# Swapping residues in an antibody against an effector-binding domain

The target is a transcriptional regulator, effector-binding domain/component.

Target sequence: MAIISKINLLEQPEQHVLSIRTTIHFNDYPDTAKQAYGVIMEYAACNGLLLSGGPFVCYHNADLENLDVEMGFPVAKSVLGNDDITGYTIPVQKAVSGIFLGAYEDTDPMMFEIIQWIIEHGYEQQGKIFNYYLNDDSRNASELLTQIVVPIK

Starting antibody, heavy and light variable domains, each numbered sequentially from its own first residue: VH: EVQLVESGGGVVQPGGSLRLSCVASGFTFSYYFMNWVRQAPGKGLEWVAFVGRSSSFIYYAESVRGRFTISRDDSKNTVFLQMDSLRPEDTAIYYCAKNQFGILGLLFGIVFDHWGQGTLVTVSS VL: QSALTQPASVSGSPGQSITISCTGTSSDIGGSNFVSWYRQHPGEAPKAIIFDVSKRPSGISNRFSGSKFGNTASLTISGLQAEDEADYYCAALGVNTFELFGGGTKVTVL

This is the structural model for those sequences.
Amino acid sequence: MAIISKINLLEQPEQHVLSIRTTIHFNDYPDTAKQAYGVIMEYAACNGLLLSGGPFVCYHNADLENLDVEMGFPVAKSVLGNDDITGYTIPVQKAVSGIFLGAYEDTDPMMFEIIQWIIEHGYEQQGKIFNYYLNDDSRNASELLTQIVVPIK
Amino acid sequence: EVQLVESGGGVVQPGGSLRLSCVASGFTFSYYFMNWVRQAPGKGLEWVAFVGRSSSFIYYAESVRGRFTISRDDSKNTVFLQMDSLRPEDTAIYYCAKNQFGILGLLFGIVFDHWGQGTLVTVSS
Amino acid sequence: QSALTQPASVSGSPGQSITISCTGTSSDIGGSNFVSWYRQHPGEAPKAIIFDVSKRPSGISNRFSGSKFGNTASLTISGLQAEDEADYYCAALGVNTFELFGGGTKVTVL
């Protein structure tokens, strides 16, 4: 499976989001993510909120025993959330991005190419990684689309 | 306790072949990239190759590309280095090393936090 | 790809501070914060002591500190002790290789 977009620099517009951020052992990630996305989707439905894109994950570190992970959705308008769900706005930022077709575990070559691209062009990462899941994860692995977005300083 | 144990080193003539093994324990092996790093006698360190969590994500140092093959068997917690067309300059202690960060690690940092004690490969006529 | 440049040796007296330099290019040291340092005692495997320029793995004394400026990284060992006598290697992510090592610095405690 392959990188299907050019790795490029982009300026992300301001994004309103609803998210749940937590610290877990990575073994718990699949169940944690499923529950988090379900909770956010239910909240949006009950409050008449339009989710303006597919789910994302943001990795704030890579400590698999204490993984600082954020699961969320972009929303059309700014909202507050509740005790369990944070509503906030990701500011305008520069990022390096690519789109990958294939199983989630096969994205590592794109991550390596993004890091090489960042170094070659003299940029520095902010220290977090967004994966935007562009289609439903119930599809065959060969049909999965993931946009990797690495914010830079 | 993380442990990495290399084996398979020995003496071989130029043009010969050897297969190194590294058996891992003490961590979830399939989550981590595994590396070979070598050190020629009296010299510094040289990274040789890695294999990612997908056995299809492999990268080699230019000095060994086309001659060495890295692979892994997650069911045995083992990484391998098949060394073909060996040259005298391949003489070194070969270390197995684990990246500190798992499946996310290439974007968050590159450091080898655990090393084996190495296995000696001598290529001489 | 050029190796990272380190002094061949550095020495100091017990209790003093020493600094080891590691100079590369904008394509490695200057290109990212993926800079690490390894200590190797004679006959032993290397051990990571610094990663991401200045972070210490668990169990590494705060006597070890790291920094970088431009294309040069530095390792400082404060409160020098006999056990610090070893070879020290810097490493960085390079464009044409995964991990580019320095040539190593022998630290002698007088």

The structures and the effects on binding that I describe all came from computation; they are plausible estimates, and nobody measured them.

## Heavy-chain Phe33Met + light-chain Asn33Asp

The first candidate carried two swaps, one in each chain. In the starting design, our first parent, heavy-chain Phe33 in CDR-H1 rested against target Asp108. Light-chain Asn33 in CDR-L1 hydrogen-bonded to target Glu124.

Together, the swaps were expected to reduce affinity, so the parent stayed as it was. Met33 had no steady contact with the target, and Asp33 put a negative charge close to Glu124, which is also negative. Repulsion there probably contributed, although the pair can't be separated.

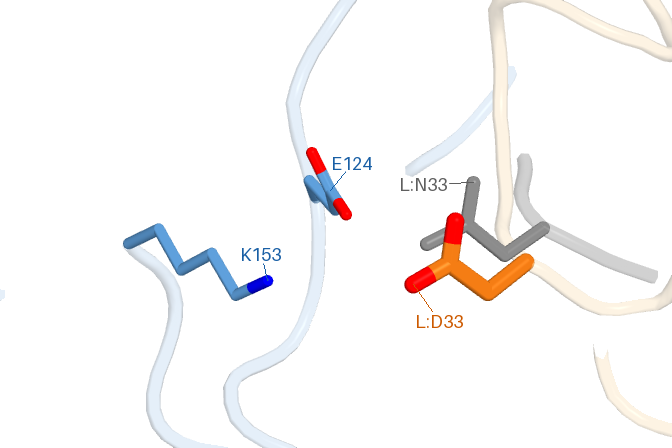
Light-chain Asn33Asp near target Glu124 and Lys153, with the old side chain in gray, the new one in orange and the target's residues in blue. In every panel, a dashed line is a polar contact in that particular model; the text goes by what most predictions agree on, which may be fewer bonds.

## Light-chain Gly31Lys + light-chain Asn96Gly

Next came two light-chain swaps. Gly31 in CDR-L1 only grazed target Ile119 and Tyr123, while Asn96 in CDR-L3 had no steady contact.

This candidate was predicted to bind more strongly, and both swaps passed into the parent. Lys31 now lay against target Gly122, and the backbone of Gly96 hydrogen-bonded to Gln116. Nearby, light-chain Phe34 gained contact with Ile119. Lysine's longer side chain may simply have offered more surface than glycine, but the gain belongs to the pair.

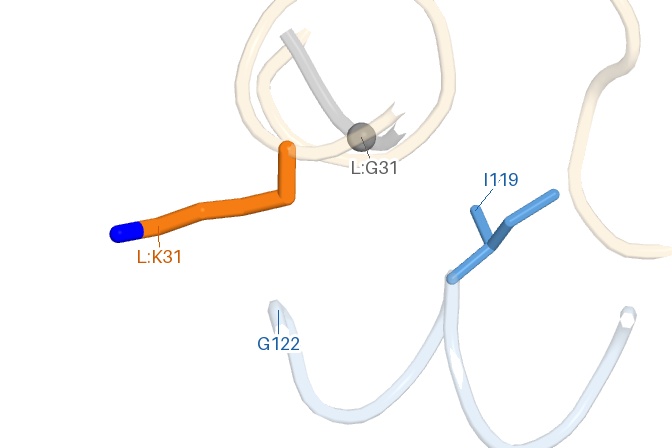
Light-chain Gly31Lys, shown with target Ile119 and Gly122.

## Heavy-chain Tyr31Ile + light-chain Phe98Ile

Here two aromatic residues were exchanged for isoleucine. Heavy-chain Tyr31 in CDR-H1 touched target Phe26, Asn27 and Leu64, with a hydrogen bond to Asn27. Light-chain Phe98 in CDR-L3 sat against Phe112.

The swaps were predicted to be tolerated, with affinity about unchanged, and the parent was kept. Ile31 held on to Phe26 and Leu64 but lost Asn27; Ile98 still met Phe112. Heavy-chain Tyr32 also picked up a hydrogen bond to target Glu65. Isoleucine is apolar and fairly large, which may be why it could stand in at both places.

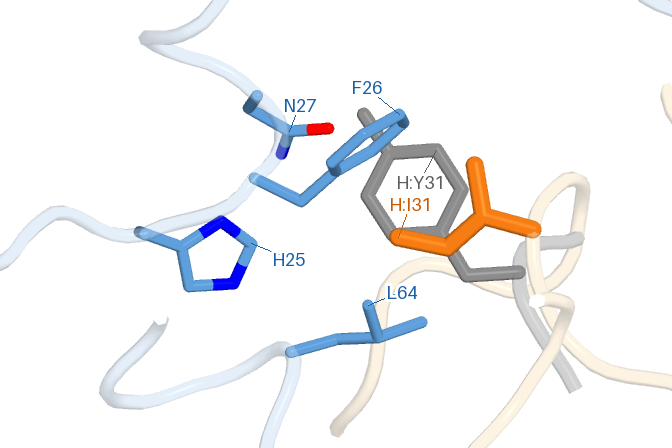
Heavy-chain Tyr31Ile, shown with target His25, Phe26, Asn27 and Leu64.

## Heavy-chain Tyr31Asp + heavy-chain Phe33Lys

Now back to CDR-H1, with two charged residues. In the parent, Tyr31 still had its contacts with Phe26, Asn27 and Leu64, and Phe33 lay on target Asp108.

The combination was predicted to be damaging, and the parent didn't change. Lys33 did form a salt bridge with target Asp108, yet Asp31 had no steady contact at all. Heavy-chain Phe57 also lost its hold on Asp108. A short, charged side chain is a poor substitute for an aromatic one beside Phe26 and Leu64, and that may have outweighed the salt bridge.

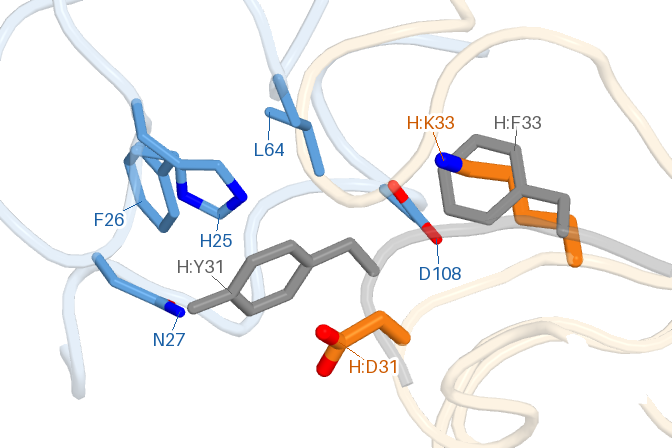
Heavy-chain Tyr31Asp and Phe33Lys, shown with target His25, Phe26, Asn27, Leu64 and Asp108.

## Heavy-chain Ile103Met + heavy-chain Leu107Trp

This candidate changed two apolar residues of CDR-H3. Ile103 touched target Phe26 and Leu64. Leu107 was surrounded by Met111, Ile115, Ile129 and Val150, and its backbone hydrogen-bonded to Gln125.

Predicted binding was weaker, and the parent carried on without the swaps. Met103 kept Phe26 but let go of Leu64. Trp107 kept its apolar neighbors and added Ile148, but the backbone hydrogen bond to Gln125 was gone. Tryptophan's bulk may have cost that bond; how much each swap mattered is unknown.

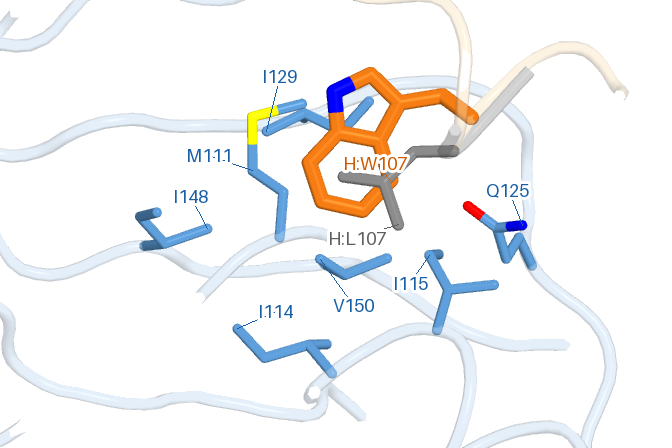
Heavy-chain Leu107Trp, shown with target Met111, Ile114, Ile115, Gln125, Ile129, Ile148 and Val150.

## Heavy-chain Phe33Tyr

This time there was a single swap, so whatever happened can be assigned to it. Phe33 in CDR-H1 sat against target Asp108 through its ring alone.

Tyrosine brought a predicted gain and joined the parent. Tyr33 stayed in contact with Asp108 and added a hydrogen bond to it. The likely reason is that tyrosine keeps the aromatic ring and adds a polar hydroxyl, which suits an acidic neighbor. Methionine and lysine each lacked part of that combination.

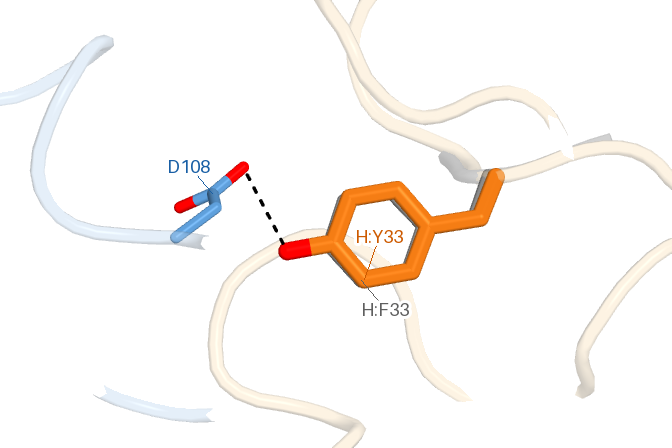
Heavy-chain Phe33Tyr, shown with target Asp108.

## Heavy-chain Tyr31Ala + heavy-chain Phe108Trp

Tyr31 returned, this time paired with a residue in CDR-H3. Tyr31 had the contacts we've already met. Phe108 nestled among target Tyr59, His60, Asn61, Ala62, Gly127 and Ile129.

The pair was expected to reduce affinity, and the parent stood. Ala31 merely brushed Leu64. Trp108 gained Lys128 but lost His60, and light-chain Leu93 lost its contacts with Ile115 and Ile119. Alanine is probably too small to replace what tyrosine did, though the tryptophan may share the blame.

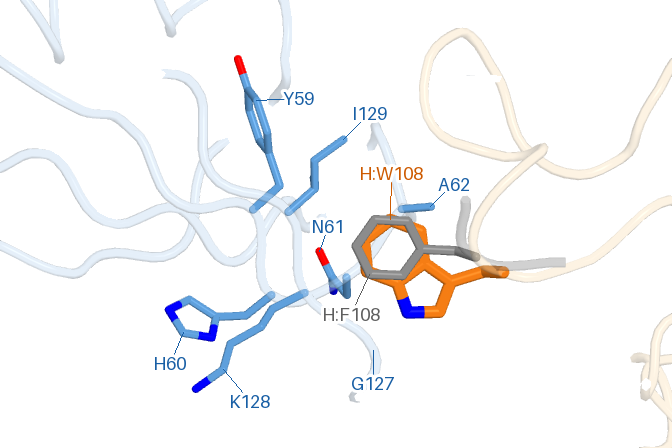
Heavy-chain Phe108Trp, shown with target Tyr59, His60, Asn61, Ala62, Gly127, Lys128 and Ile129.

## Heavy-chain Arg53His + heavy-chain Ser54Asn

We move to CDR-H2. Arg53 lay along target Glu105 and formed a salt bridge with Asp108. Its neighbor Ser54 had no steady contact.

The two swaps were predicted to be advantageous together, and both were carried forward. His53 hydrogen-bonded to the backbone of Glu105 and to Asp108, while Asn54 came just within reach of Glu105. Histidine can evidently still serve this acidic patch through hydrogen bonds. Why that should beat arginine's salt bridge, the contacts don't say.

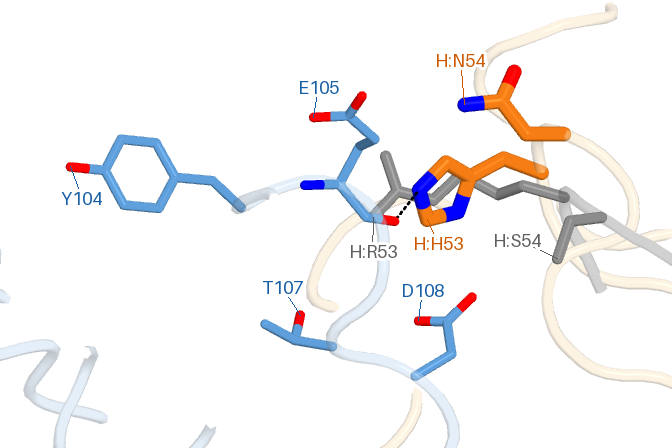
Heavy-chain Arg53His and Ser54Asn, shown with target Tyr104, Glu105, Thr107 and Asp108.

## Heavy-chain Leu106Phe + light-chain Gly96Ile

This candidate put larger apolar side chains into both CDR3 loops. Heavy-chain Leu106 touched target Asp108 and Phe112. Light-chain Gly96, by now part of the parent, gave its backbone hydrogen bond to Gln116.

The result was a large predicted loss, and the parent was retained. Phe106 actually reached more of the target, adding Met111 and Ile115. Ile96, however, had no steady contact, so the link to Gln116 had disappeared. That loss may have contributed, but the swaps weren't tested apart.

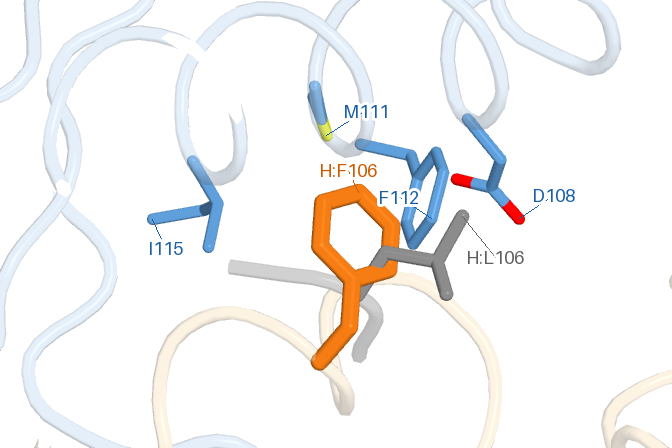
Heavy-chain Leu106Phe, shown with target Asp108, Met111, Phe112 and Ile115.

## Heavy-chain Phe108Tyr + light-chain Gly96Arg

The same light-chain position came up again, along with heavy-chain Phe108. Phe108 touched Tyr59, His60, Asn61, Ala62 and Ile129; Gly96 again had its backbone bond to Gln116.

Predicted binding was weaker, and neither swap was kept. On paper there were new attractions: Arg96 formed salt bridges with target Glu113 and Glu120 and kept the Gln116 bond, and Tyr108 hydrogen-bonded to the backbone of Gly127. But Tyr108 lost Tyr59 and His60. Those lost contacts are a possible clue, not a full explanation.

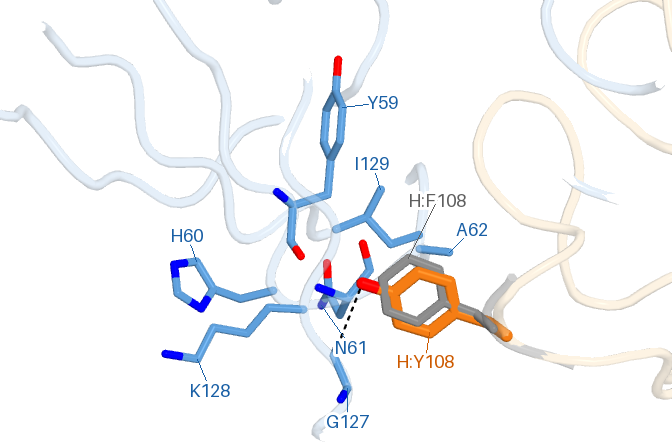
Heavy-chain Phe108Tyr, shown with target Tyr59, His60, Asn61, Ala62, Gly127, Lys128 and Ile129.

## Light-chain Leu93Met + light-chain Val95Leu

Two apolar residues of CDR-L3 were exchanged for other apolar ones. Leu93 touched target Ile115 and Ile119, and Val95 touched Ile119 and Glu120.

Together they were expected to enhance affinity, and the parent took on both. Met93 kept its neighbors and added Phe112, while Leu95 held the same contacts as valine. Met93's longer apolar side chain may explain part of the gain, since this surface is itself largely apolar.

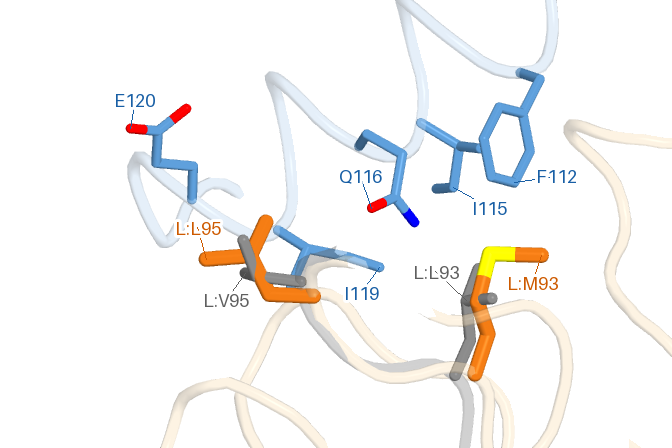
Light-chain Leu93Met and Val95Leu, shown with target Phe112, Ile115, Gln116, Ile119 and Glu120.

## Heavy-chain Gly102Trp + heavy-chain Phe108Asp

Both swaps fell in CDR-H3. Gly102 was only marginally close to target Ala62 and Leu64, whereas Phe108 had its familiar set of neighbors around Ala62.

The pair was predicted to be severely damaging, and the parent was left alone. Trp102 made plenty of contacts, including Phe26, Tyr59 and Leu64, and a hydrogen bond to target Asp108. The new heavy-chain Asp108 lost Tyr59, His60 and Ile129. Meanwhile heavy-chain Tyr31 lost Phe26 and Leu64, and Tyr33 lost its contact with target Asp108. The large tryptophan may have displaced those tyrosines.

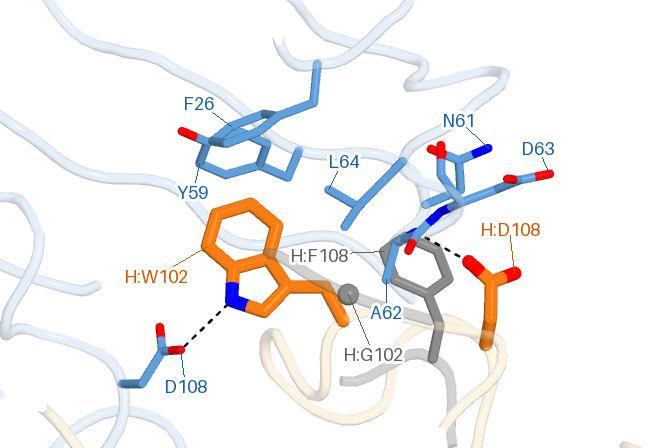
Heavy-chain Gly102Trp and Phe108Asp, with the old binder laid onto the new pose, shown with target Phe26, Tyr59, Asn61, Ala62, Asp63, Leu64 and Asp108.

## Heavy-chain Gly105Met + light-chain Phe98Tyr

Another CDR-H3 glycine was up next. Gly105 came only loosely near target Ala62 and Met111, and light-chain Phe98 rested on Phe112.

Again, a large loss in affinity was predicted, and the parent stayed put. Met105 gained Tyr59 and Ala62, but Tyr98 hardly met Phe112 any more, and heavy-chain Leu106 lost Asp108 and Met111. A bulky side chain in place of glycine may have disturbed its neighbor Leu106, though Tyr98 could matter as well.

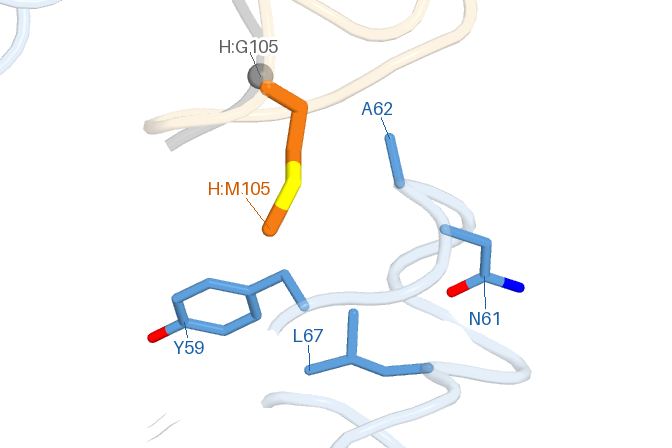
Heavy-chain Gly105Met, shown with target Tyr59, Asn61, Ala62 and Leu67.

## Light-chain Gly94Phe

This was a lone swap in CDR-L3. Gly94 contributed a hydrogen bond from its backbone to target Gln116.

Phenylalanine was predicted to weaken binding, and the parent kept its glycine. Phe94 preserved the backbone bond, but its ring found no target contact, and a few contacts even appeared elsewhere. The contacts don't explain the loss.

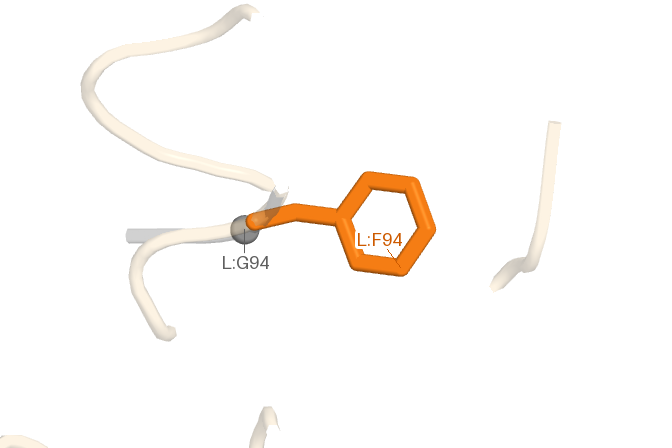
Light-chain Gly94Phe, with no target residue close enough to be drawn.

## The design that came out on top

The best candidate combined heavy-chain Phe33Tyr + Arg53His + Ser54Asn with light-chain Gly31Lys + Leu93Met + Val95Leu + Asn96Gly. Its predicted affinity was far stronger than that of the starting antibody.

Final antibody, heavy and light variable domains: VH: EVQLVESGGGVVQPGGSLRLSCVASGFTFSYYYMNWVRQAPGKGLEWVAFVGHNSSFIYYAESVRGRFTISRDDSKNTVFLQMDSLRPEDTAIYYCAKNQFGILGLLFGIVFDHWGQGTLVTVSS VL: QSALTQPASVSGSPGQSITISCTGTSSDIGKSNFVSWYRQHPGEAPKAIIFDVSKRPSGISNRFSGSKFGNTASLTISGLQAEDEADYYCAAMGLGTFELFGGGTKVTVL

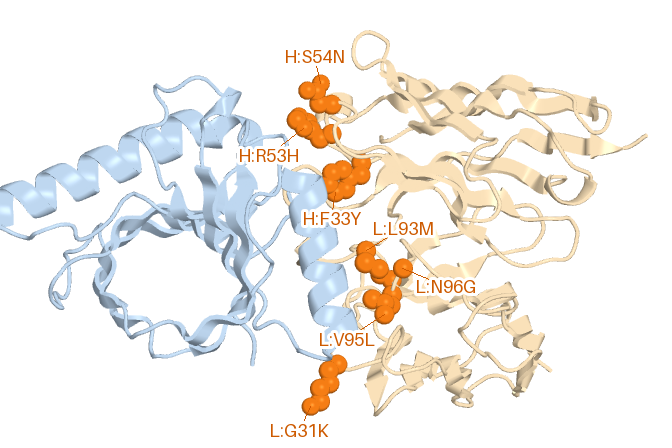
The whole final complex, with the target in pale blue, the binder in pale orange and the side chains that differ from the start as orange spheres.

## What this target wants from a binder

The predictions favor an aromatic residue with a hydroxyl at heavy-chain 33, facing target Asp108; that is the clearest lesson, because Phe33Tyr was tested alone. Beside it, His53 with Asn54 was favored as a pair against Glu105 and Asp108.

At heavy-chain 31, keep tyrosine near Phe26 and Leu64. Isoleucine looked tolerable, while aspartate and alanine appeared in weaker candidates. In CDR-H3, keep Phe108: tryptophan, tyrosine and aspartate all lost His60 and all came with predicted losses, though always alongside another swap. Leu106 and Leu107 fill apolar ground around Met111 and Phe112, and larger aromatics there coincided with losses too. Bulk at Gly102 or Gly105 is best avoided, with the same caution about paired swaps.

On the light chain, the predictions favor Lys31 with Gly96, and Met93 with Leu95 against Ile115 and Ile119. Keep Gly94, whose replacement was tested alone, and leave Gly96 small. Phe98 suits Phe112; isoleucine seemed acceptable, tyrosine doubtful. Avoid a negative charge at position 33, close to Glu124.

Above all, don't just collect contacts. Several candidates gained salt bridges or aromatic contacts and were still predicted to bind less well.